User: The target is deoxyribose-phosphate aldolase from Agaricales.

Target sequence: MIKLKLGRVISDNTKPLTALSLLSGPDQQVAQAIDHTLLAPDATPDQIEAVCDEALKHGFKAVCVHGWHIPRVAKRLKGSKTVPCAVIGFPQGAGKSSAKAFEAAEAVRDGAAEVDMVINLGALKAGDFATVYNDIAAVVKAAAPADVKVILETVFLSDAQKVAGAYIAAEAGAAWVKTCTGFAGGGASAADVRLMWKTVRDRGVQVKASAGIRTFEKCKEMFDAGAGRIGT

Starting minibinder: MRPFRDDSEEGLEEYVREIREELRRMVRELGDYDEAEEFLFSMHRRVIRLIRRNGMTPRKRELYEFLFEEYERYFQ

Modelled complex:
């Protein structure tokens, strides 16, 4: 049995989910589950400011950006309920744990309330679960008290590896497990969200669905599978 | 379920047989798919912890893969 974290968040599935439609009636709860994201390597400061303005206008939960942009985002969001979120070791996850930890500590010092790290995919696929655990734990320690989300990059993983990655992330102190970076050619899958949710629900760890979620129907599908956050 | 001991092929075969017997009882005799699913996730967590703490071995890999094959058979 699958229990949805948000219950029935969306009751009207005939309307597309845009920034405006996310704010109508029951859809206000959906806006508070949206991480508004700009991770293009060539994103300009003006584009980042526009993303912040949209998030503030519509009450989105977070603005998710690369670390260089965090001081700007933190300044723009100051005093609001919308929080800065930085990506760490993104999108590859193959860097050393000490480098990821340093990156996370800098982002939090600059005002990030959340960080989204990428798992060490090579270690996970090799079955080196100690390395996977230690990598995540190092970031969790360095980012405290900010919440850590661990991106599994599910497009590269078997279902068994998704379970192992999600469980290890939960054991290491992550607050969230997240499906995809959006940079590896795959998108969020309701089946993956469901599997991840079932894996981590006993520890109170939540699931973020990301990549390719652009309609109310896809968003509802992810919430029904157990997602508590959507990255758009 | 008793703790897995990674000491022989015969021990692994018996452990796998015991897991199958527990699953059949939960599904066929009790009709409790929720209990069977929770049992499989509990077993996944055990073997993942053993691998993390003691390292991967051929028998741990086989058990790990077996647990997921059983999950697919009943729940996918």
């Amino acid at each position: 049995m699958i229990k949805l974290k948000l219950g029935r968040v969306i009751s009207d599935n005939t309307k597309p989910l845009t920034a405006l439609s996310l704010l109508s009636g029951p859809d206000q709860q959906v806006a508070q589950a949206i991480d508004h994201t700009l991770l293009a390597p060539d994103a300009t400061p003006d584009q980042i400011e526009a993303v912040c303005d949209e998030a503030l206008k519509h009450g989105f939960k977070a603005v998710c950006v690369h670390g260089w942009h965090i001081p700007r985002v933190a300044k723009r969001l100051k005093g609001s309920k919308t929080v800065p979120c930085a990506v760490i070791g993104f999108p590859q996850g193959a860097g050393k744990s000490s480098a990821k930890a340093f990156e996370a500590a800098e982002a939090v010092r600059d005002g990030a309330a959340e960080v989204d790290m990428v798992i060490n995919l090579g270690a996970l696929k090799a079955g080196d679960f100690a390395t996977v655990y230690n990598d995540i734990a190092a970031v969790v320690k360095a980012a405290a008290p900010a919440d850590v989300k661990v991106i599994l990059e599910t497009v590269f993983l078997s279902d068994a590896q998704k379970v192992a990655g999600a469980y290890i992330a939960a054991e290491a102190g992550a607050a969230w497990v997240k499906t995809c970076t959006g940079f590896a050619g795959g998108g969020a899958s309701a089946a993956d969200v469901r599997l991840m949710w079932k894996t981590v629900r006993d520890r109170g760890v939540q699931v973020k669905a990301s990549a390719g979620i652009r309609t109310f129907e896809k968003c509802k599908e992810m919430f029904d599978a157990g997602a508590g956050r959507i990255g758009t | 379920m008793r703790p897995f001991r990674d000491d022989s092929e015969e021990g692994l075969e018996e452990y796998v047989r015991e897991i199958r017997e527990e699953l059949r009882r939960m599904v066929r005799e009790l009709g409790d798919y929720d209990e069977a699913e929770e049992f499989l996730f509990s077993m996944h967590r055990r073997v993942i912890r053993l691998i993390r703490r003691n390292g991967m071995t051929p028998r741990k890999r086989e058990l790990y893969e077996f647990l997921f094959e059983e999950y697919e058979r009943y729940f996918q």

All structures and binding outcomes here are computed predictions, not laboratory measurements.

The first trial changes the binder's M to Y at position 56. Is this variant predicted to bind less or more avidly than the starting design?

Advisor: Far less avidly, by prediction. The binder's M56 sits in a loop and grazes the target's G127. With tyrosine, no reliable binding arrangement emerges, perhaps because the bulky ring does not fit there. The starting sequence remains the working design.

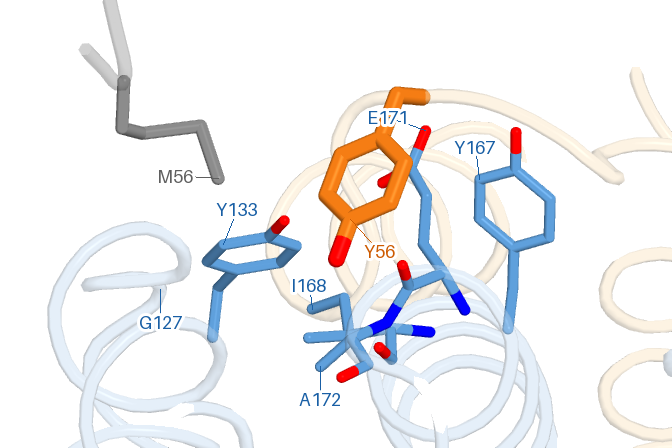
M to Y at position 56, overlaid on the earlier pose, with the old side chain gray, the new one orange and target residues, including G127, Y133 and Y167, blue. Here and below, any dashes link polar atoms that lie close in one sampled model; only those that persist from model to model count as bonds in the text.

User: Does the binder lose predicted affinity with E to A at position 35?

Advisor: No, predicted affinity is roughly preserved. Neither side chain at this helix 2 position makes lasting contact with the target, which probably explains the tolerance. The substitution is not kept.

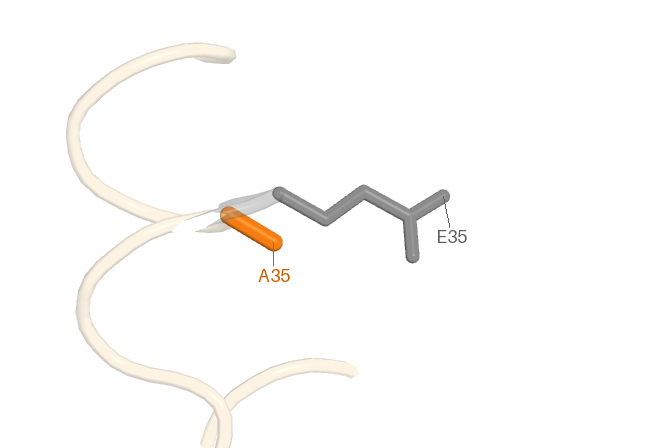
E to A at position 35, with no target residue near enough to draw.

User: Say whether E to Q at position 38, together with F to R at position 68, hurts or helps modelled binding.

Advisor: The pair hurts modelled binding badly. The binder's E38, in helix 2, only brushes the target's R201, while F68, in helix 3, rests against the target's D159 and A160. The variant cannot be placed with confidence. Putting a charge where a ring was packed may be costly, but this trial cannot separate the substitutions. Both are dropped.

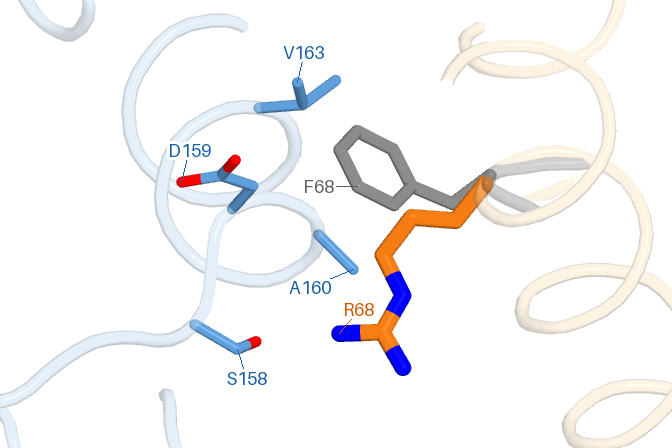
F to R at position 68, overlaid on the earlier pose, with target residues S158, D159, A160 and V163.

User: For predicted binding, is M to L at position 56 an upgrade or a downgrade?

Advisor: Neither; a sideways move in the predictions. Leucine, nonpolar like methionine, keeps a faint contact with the target's G127 and also grazes A126. Elsewhere, the binder's F41 gains packing against the target's V163 and L195, while the binder's R49 nears the target's R203, another positive charge. These effects may offset each other. The working design keeps M56.

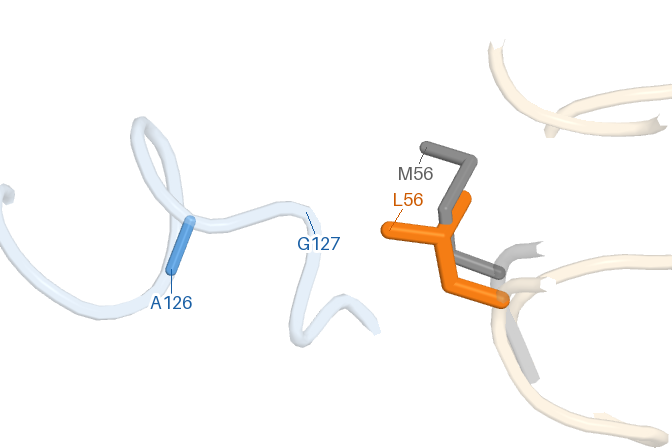
M to L at position 56, with target residues A126 and G127.

User: With Y to I at position 64, is the binder expected to bind less or more avidly than the working design?

Advisor: About equally avidly, as modelled. The binder's Y64, in helix 3, lies against the target's A160 and A164 and hydrogen bonds to the A160 backbone. Isoleucine hardly reaches A160. However, the binder shifts: its F41 meets the target's L195, and its R45 hydrogen bonds to the target's backbone at K198 and T199, which may compensate. Y64 stays.

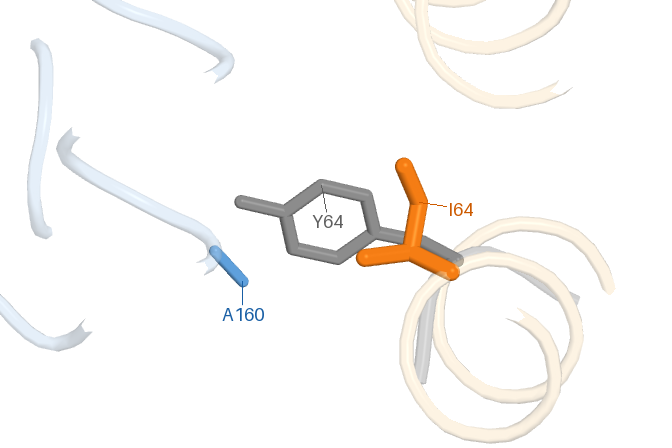
Y to I at position 64, with the old binder overlaid on the new pose beside the target's A160.

User: Does F to M at position 68 cost the binder predicted affinity?

Advisor: No, it gains predicted affinity. Methionine keeps the ring's contacts with the target's D159 and A160 and also reaches V163. Its flexible, nonpolar chain plausibly follows this helical surface better. The binder's Y64 also gains contact with the target's F129 and a hydrogen bond to the backbone of Q161. M68 enters the working design.

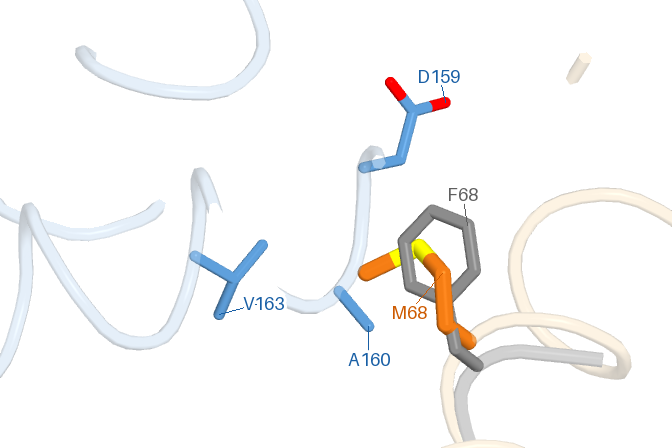
F to M at position 68, with target residues D159, A160 and V163.

User: Say whether E to K at position 72 hurts or helps computed binding.

Advisor: It helps computed binding. The binder's E72, in helix 3, holds a negative charge near the target's negative D159. Lysine lies against that aspartate and forms a salt bridge, so a likely repulsion becomes an attraction. The working design now carries M68 and K72.

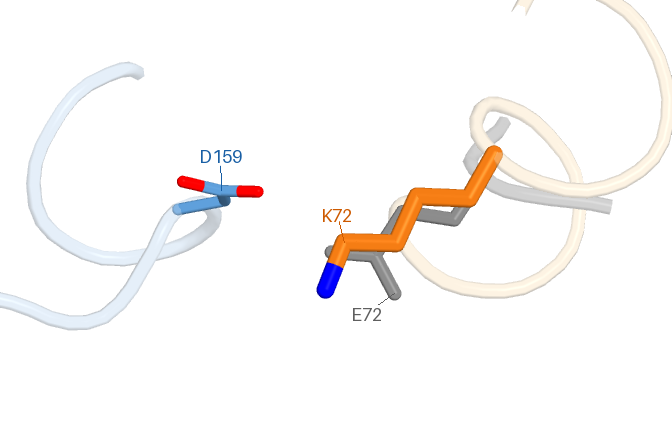
E to K at position 72, with the target's D159.

User: Is E to D at position 38 a predicted upgrade or downgrade for binding?

Advisor: A predicted downgrade. The binder's E38 sits near the target's similarly charged D202, whereas the shorter aspartate forms a salt bridge with the target's R201. The binder's F41 also gains contact with the target's L195. Against this, the binder's M56, which now nestles against the target's G127 in the working design, loses that packing. These mostly favorable-looking changes do not readily explain the result. E38 stays.

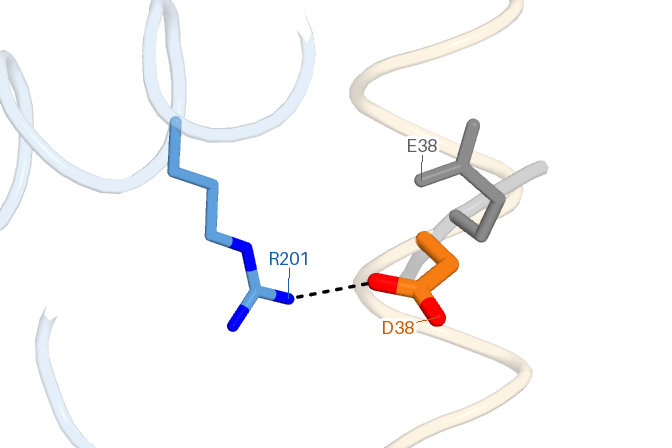
E to D at position 38, with the target's R201.

User: On the present working design, does E to A at position 35 make predicted binding less or more avid?

Advisor: Predicted binding is about equally avid. Again, neither glutamate nor alanine steadily engages the target, so this side chain appears to contribute little. The working design is unchanged.

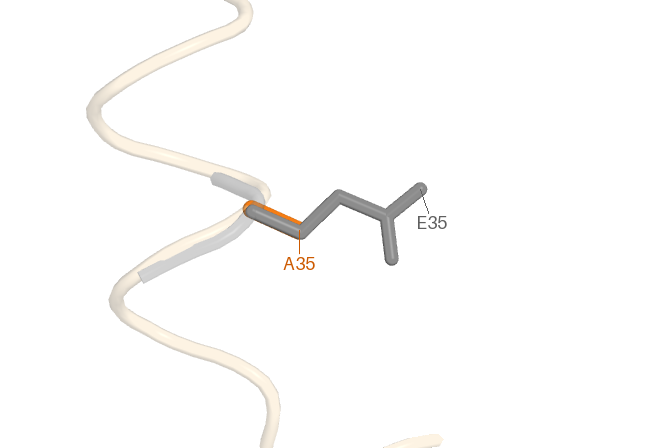
E to A at position 35, with no target residue within drawing range.

User: Does the present working design lose modelled affinity with M to L at position 56?

Advisor: Yes, modelled affinity is lost. The binder's M56 sits against the target's G127, while the branched leucine only skims A126 and G127. This substitution is neutral on the starting design, where methionine's contact is faint, so there may now be more to lose. M56 is retained.

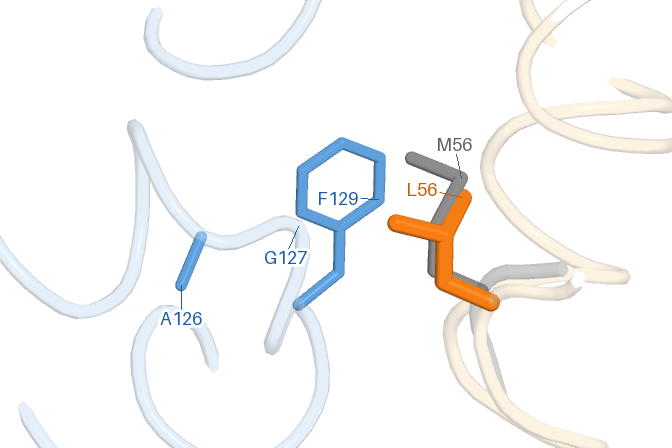
M to L at position 56, with target residues A126, G127 and F129.

User: Say whether R to P at position 52 hurts or helps predicted binding.

Advisor: It hurts predicted binding severely. The binder's R52, in helix 2, lies across the target's F129, A130 and Y133, and the proline variant has no dependable pose. Proline lacks both arginine's reach and the backbone hydrogen used in helical hydrogen bonds, so it may remove packing and distort the helix. R52 stays.

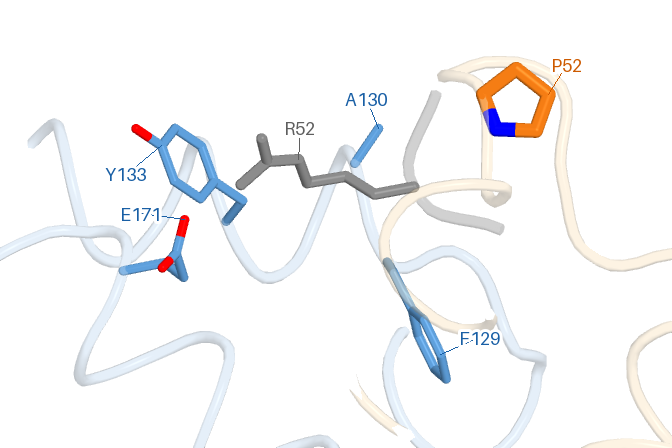
R to P at position 52, overlaid on the earlier pose, with target residues F129, A130, Y133 and E171.

User: For computed binding, is M to D at position 56 plus K to R at position 72 an upgrade or a downgrade?

Advisor: A large computed downgrade. The binder's D56 scarcely meets the target's G127, and its R72 keeps the salt bridge to the target's D159 without lysine's packing. The binder's Y64 loses its contacts with the target's F129 and Q161, though it gains a hydrogen bond to the A164 backbone. A short, charged side chain may be a poor replacement for methionine, but neither substitution is tried alone. Neither is kept.

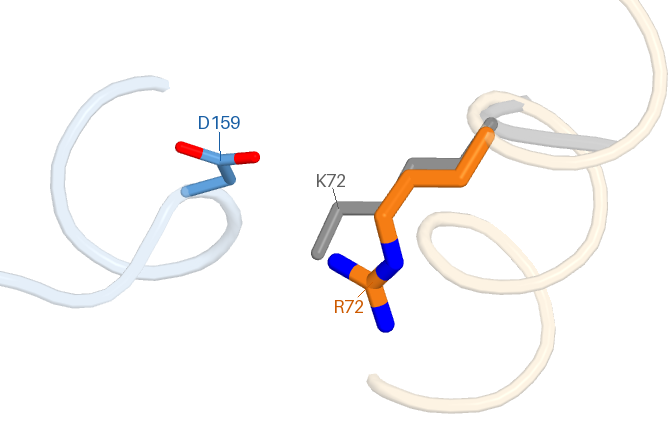
K to R at position 72, with the target's D159.

User: Is the variant with M to R at position 68 expected to bind less or more avidly than the working design?

Advisor: Far less avidly, by prediction. The binder's M68 covers the target's D159, A160 and V163, while arginine leaves the binder without a convincing placement. Despite the nearby aspartate, the alanine and valine probably make this a site for a nonpolar side chain. Here arginine alone does the damage, suggesting that it also contributes in the earlier pairing with Q38. M68 stays.

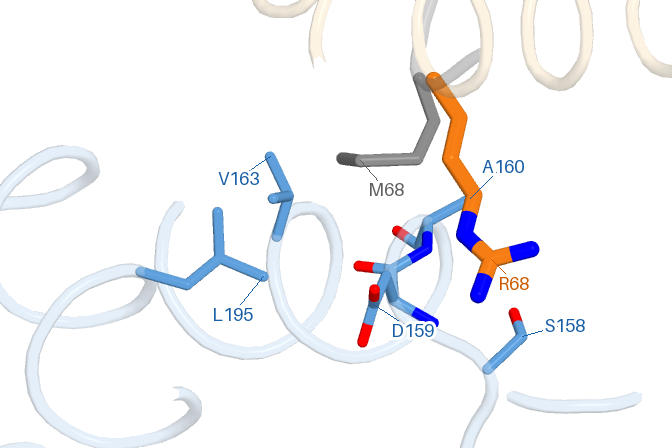
M to R at position 68, overlaid on the earlier pose, with target residues including D159, A160 and V163.

User: Does the binder lose predicted affinity with F to L at position 41 and R to A at position 49?

Advisor: Yes, predicted affinity falls. In helix 2, the binder's F41 leans on the target's K198 and T199, and leucine keeps only K198. The binder's R49 hydrogen bonds to the target's Y167 and forms a salt bridge with E171, although it lies near the target's positive R203. Alanine retains just a glancing contact with Y167. The binder's M56 also loses its packing against the target's G127, and Y64 its hydrogen bond to the target's Q161. Either substitution could be responsible, and both are dropped.

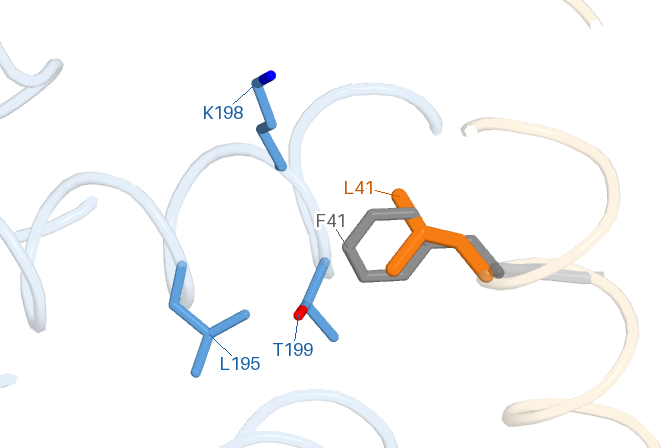
F to L at position 41, with target residues L195, K198 and T199.

User: Say whether F to D at position 41 hurts or helps modelled binding.

Advisor: It hurts modelled binding greatly. With aspartate replacing the ring that rests on the target's K198 and T199, no trustworthy complex is predicted. The lysine might seem a good partner for an acid, but much of its side chain is hydrocarbon, and a broad nonpolar face probably suits it better here. F41 stays.

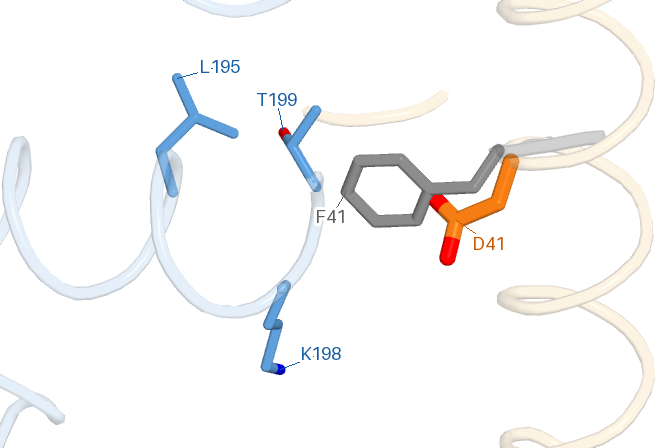
F to D at position 41, overlaid on the earlier pose, with target residues L195, K198 and T199.

User: For predicted binding, is H to M at position 44 with Y to F at position 64 an upgrade or a downgrade?

Advisor: A predicted upgrade. In helix 2, the binder's M44 meets the target's V163 as histidine does, perhaps offering a better nonpolar match. The binder's F64 stays against the target's A160 and A164 but gives up contact with F129 and, lacking a hydroxyl, the hydrogen bonds to the A160 and Q161 backbone.

Elsewhere, the binder's E38 forms a salt bridge with the target's R201, its F41 reaches the target's L195, and its R45 hydrogen bonds to the target's K198 backbone. Its R49 loses the salt bridge to the target's E171. Neither substitution can take sole credit, and both enter the working design.

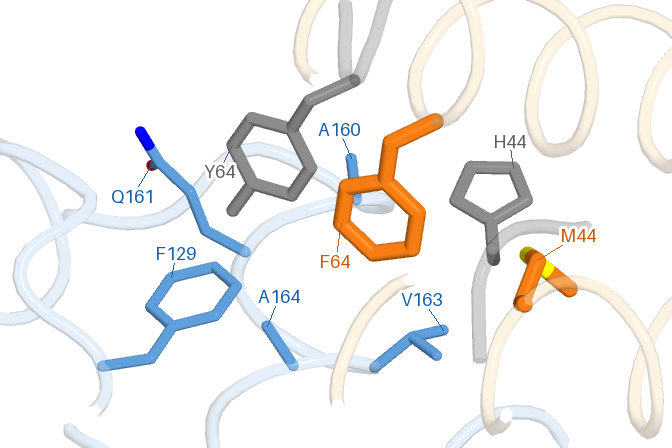
H to M at position 44 and Y to F at position 64, with target residues F129, A160, Q161, V163 and A164.

User: Which design is best overall?

Advisor: The one carrying M44, F64, M68 and K72. It is predicted to bind far better than the starting design, with a confidently modelled interface.

Its sequence: MRPFRDDSEEGLEEYVREIREELRRMVRELGDYDEAEEFLFSMMRRVIRLIRRNGMTPRKRELFEFLMEEYKRYFQ

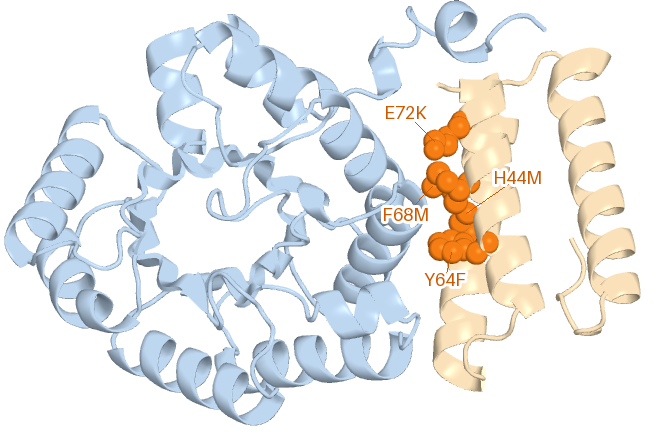
The whole final complex, with the target pale blue, the binder pale orange and side chains that differ from the start as orange spheres.

User: What does this target want from a binder?

Advisor: The predictions favor a nonpolar center bordered by complementary charges. The binder's I48 lies among the target's F129, V163, A164, Y167 and I168, and its I51 also meets F129, though neither isoleucine is varied. Around them, the favored binder residues are an aromatic F41 against the target's L195, K198 and T199, a flexible M68 over the target's A160 and V163, and M56 beside the target's G127. The binder's M44 and F64 are favored as a pair, and hydrogen bonds from position 64 appear dispensable.

Among charged positions, the clearest preference is for lysine at binder position 72, opposite the target's D159. The binder's long R52 spans the target's F129 and Y133 and pairs with E171, while its R49 hydrogen bonds to the target's Y167. The binder's E37, E38 and R45 form salt bridges with the target's K198, R201 and D202, respectively, although positions 37 and 45 are untested. Binder position 35 tolerates alanine.

In the binder, the predictions argue against aspartate at 38 or 41, proline at 52, arginine at 68, glutamate at 72 and tyrosine at 56, where even leucine is disfavored once M68 and K72 are in place.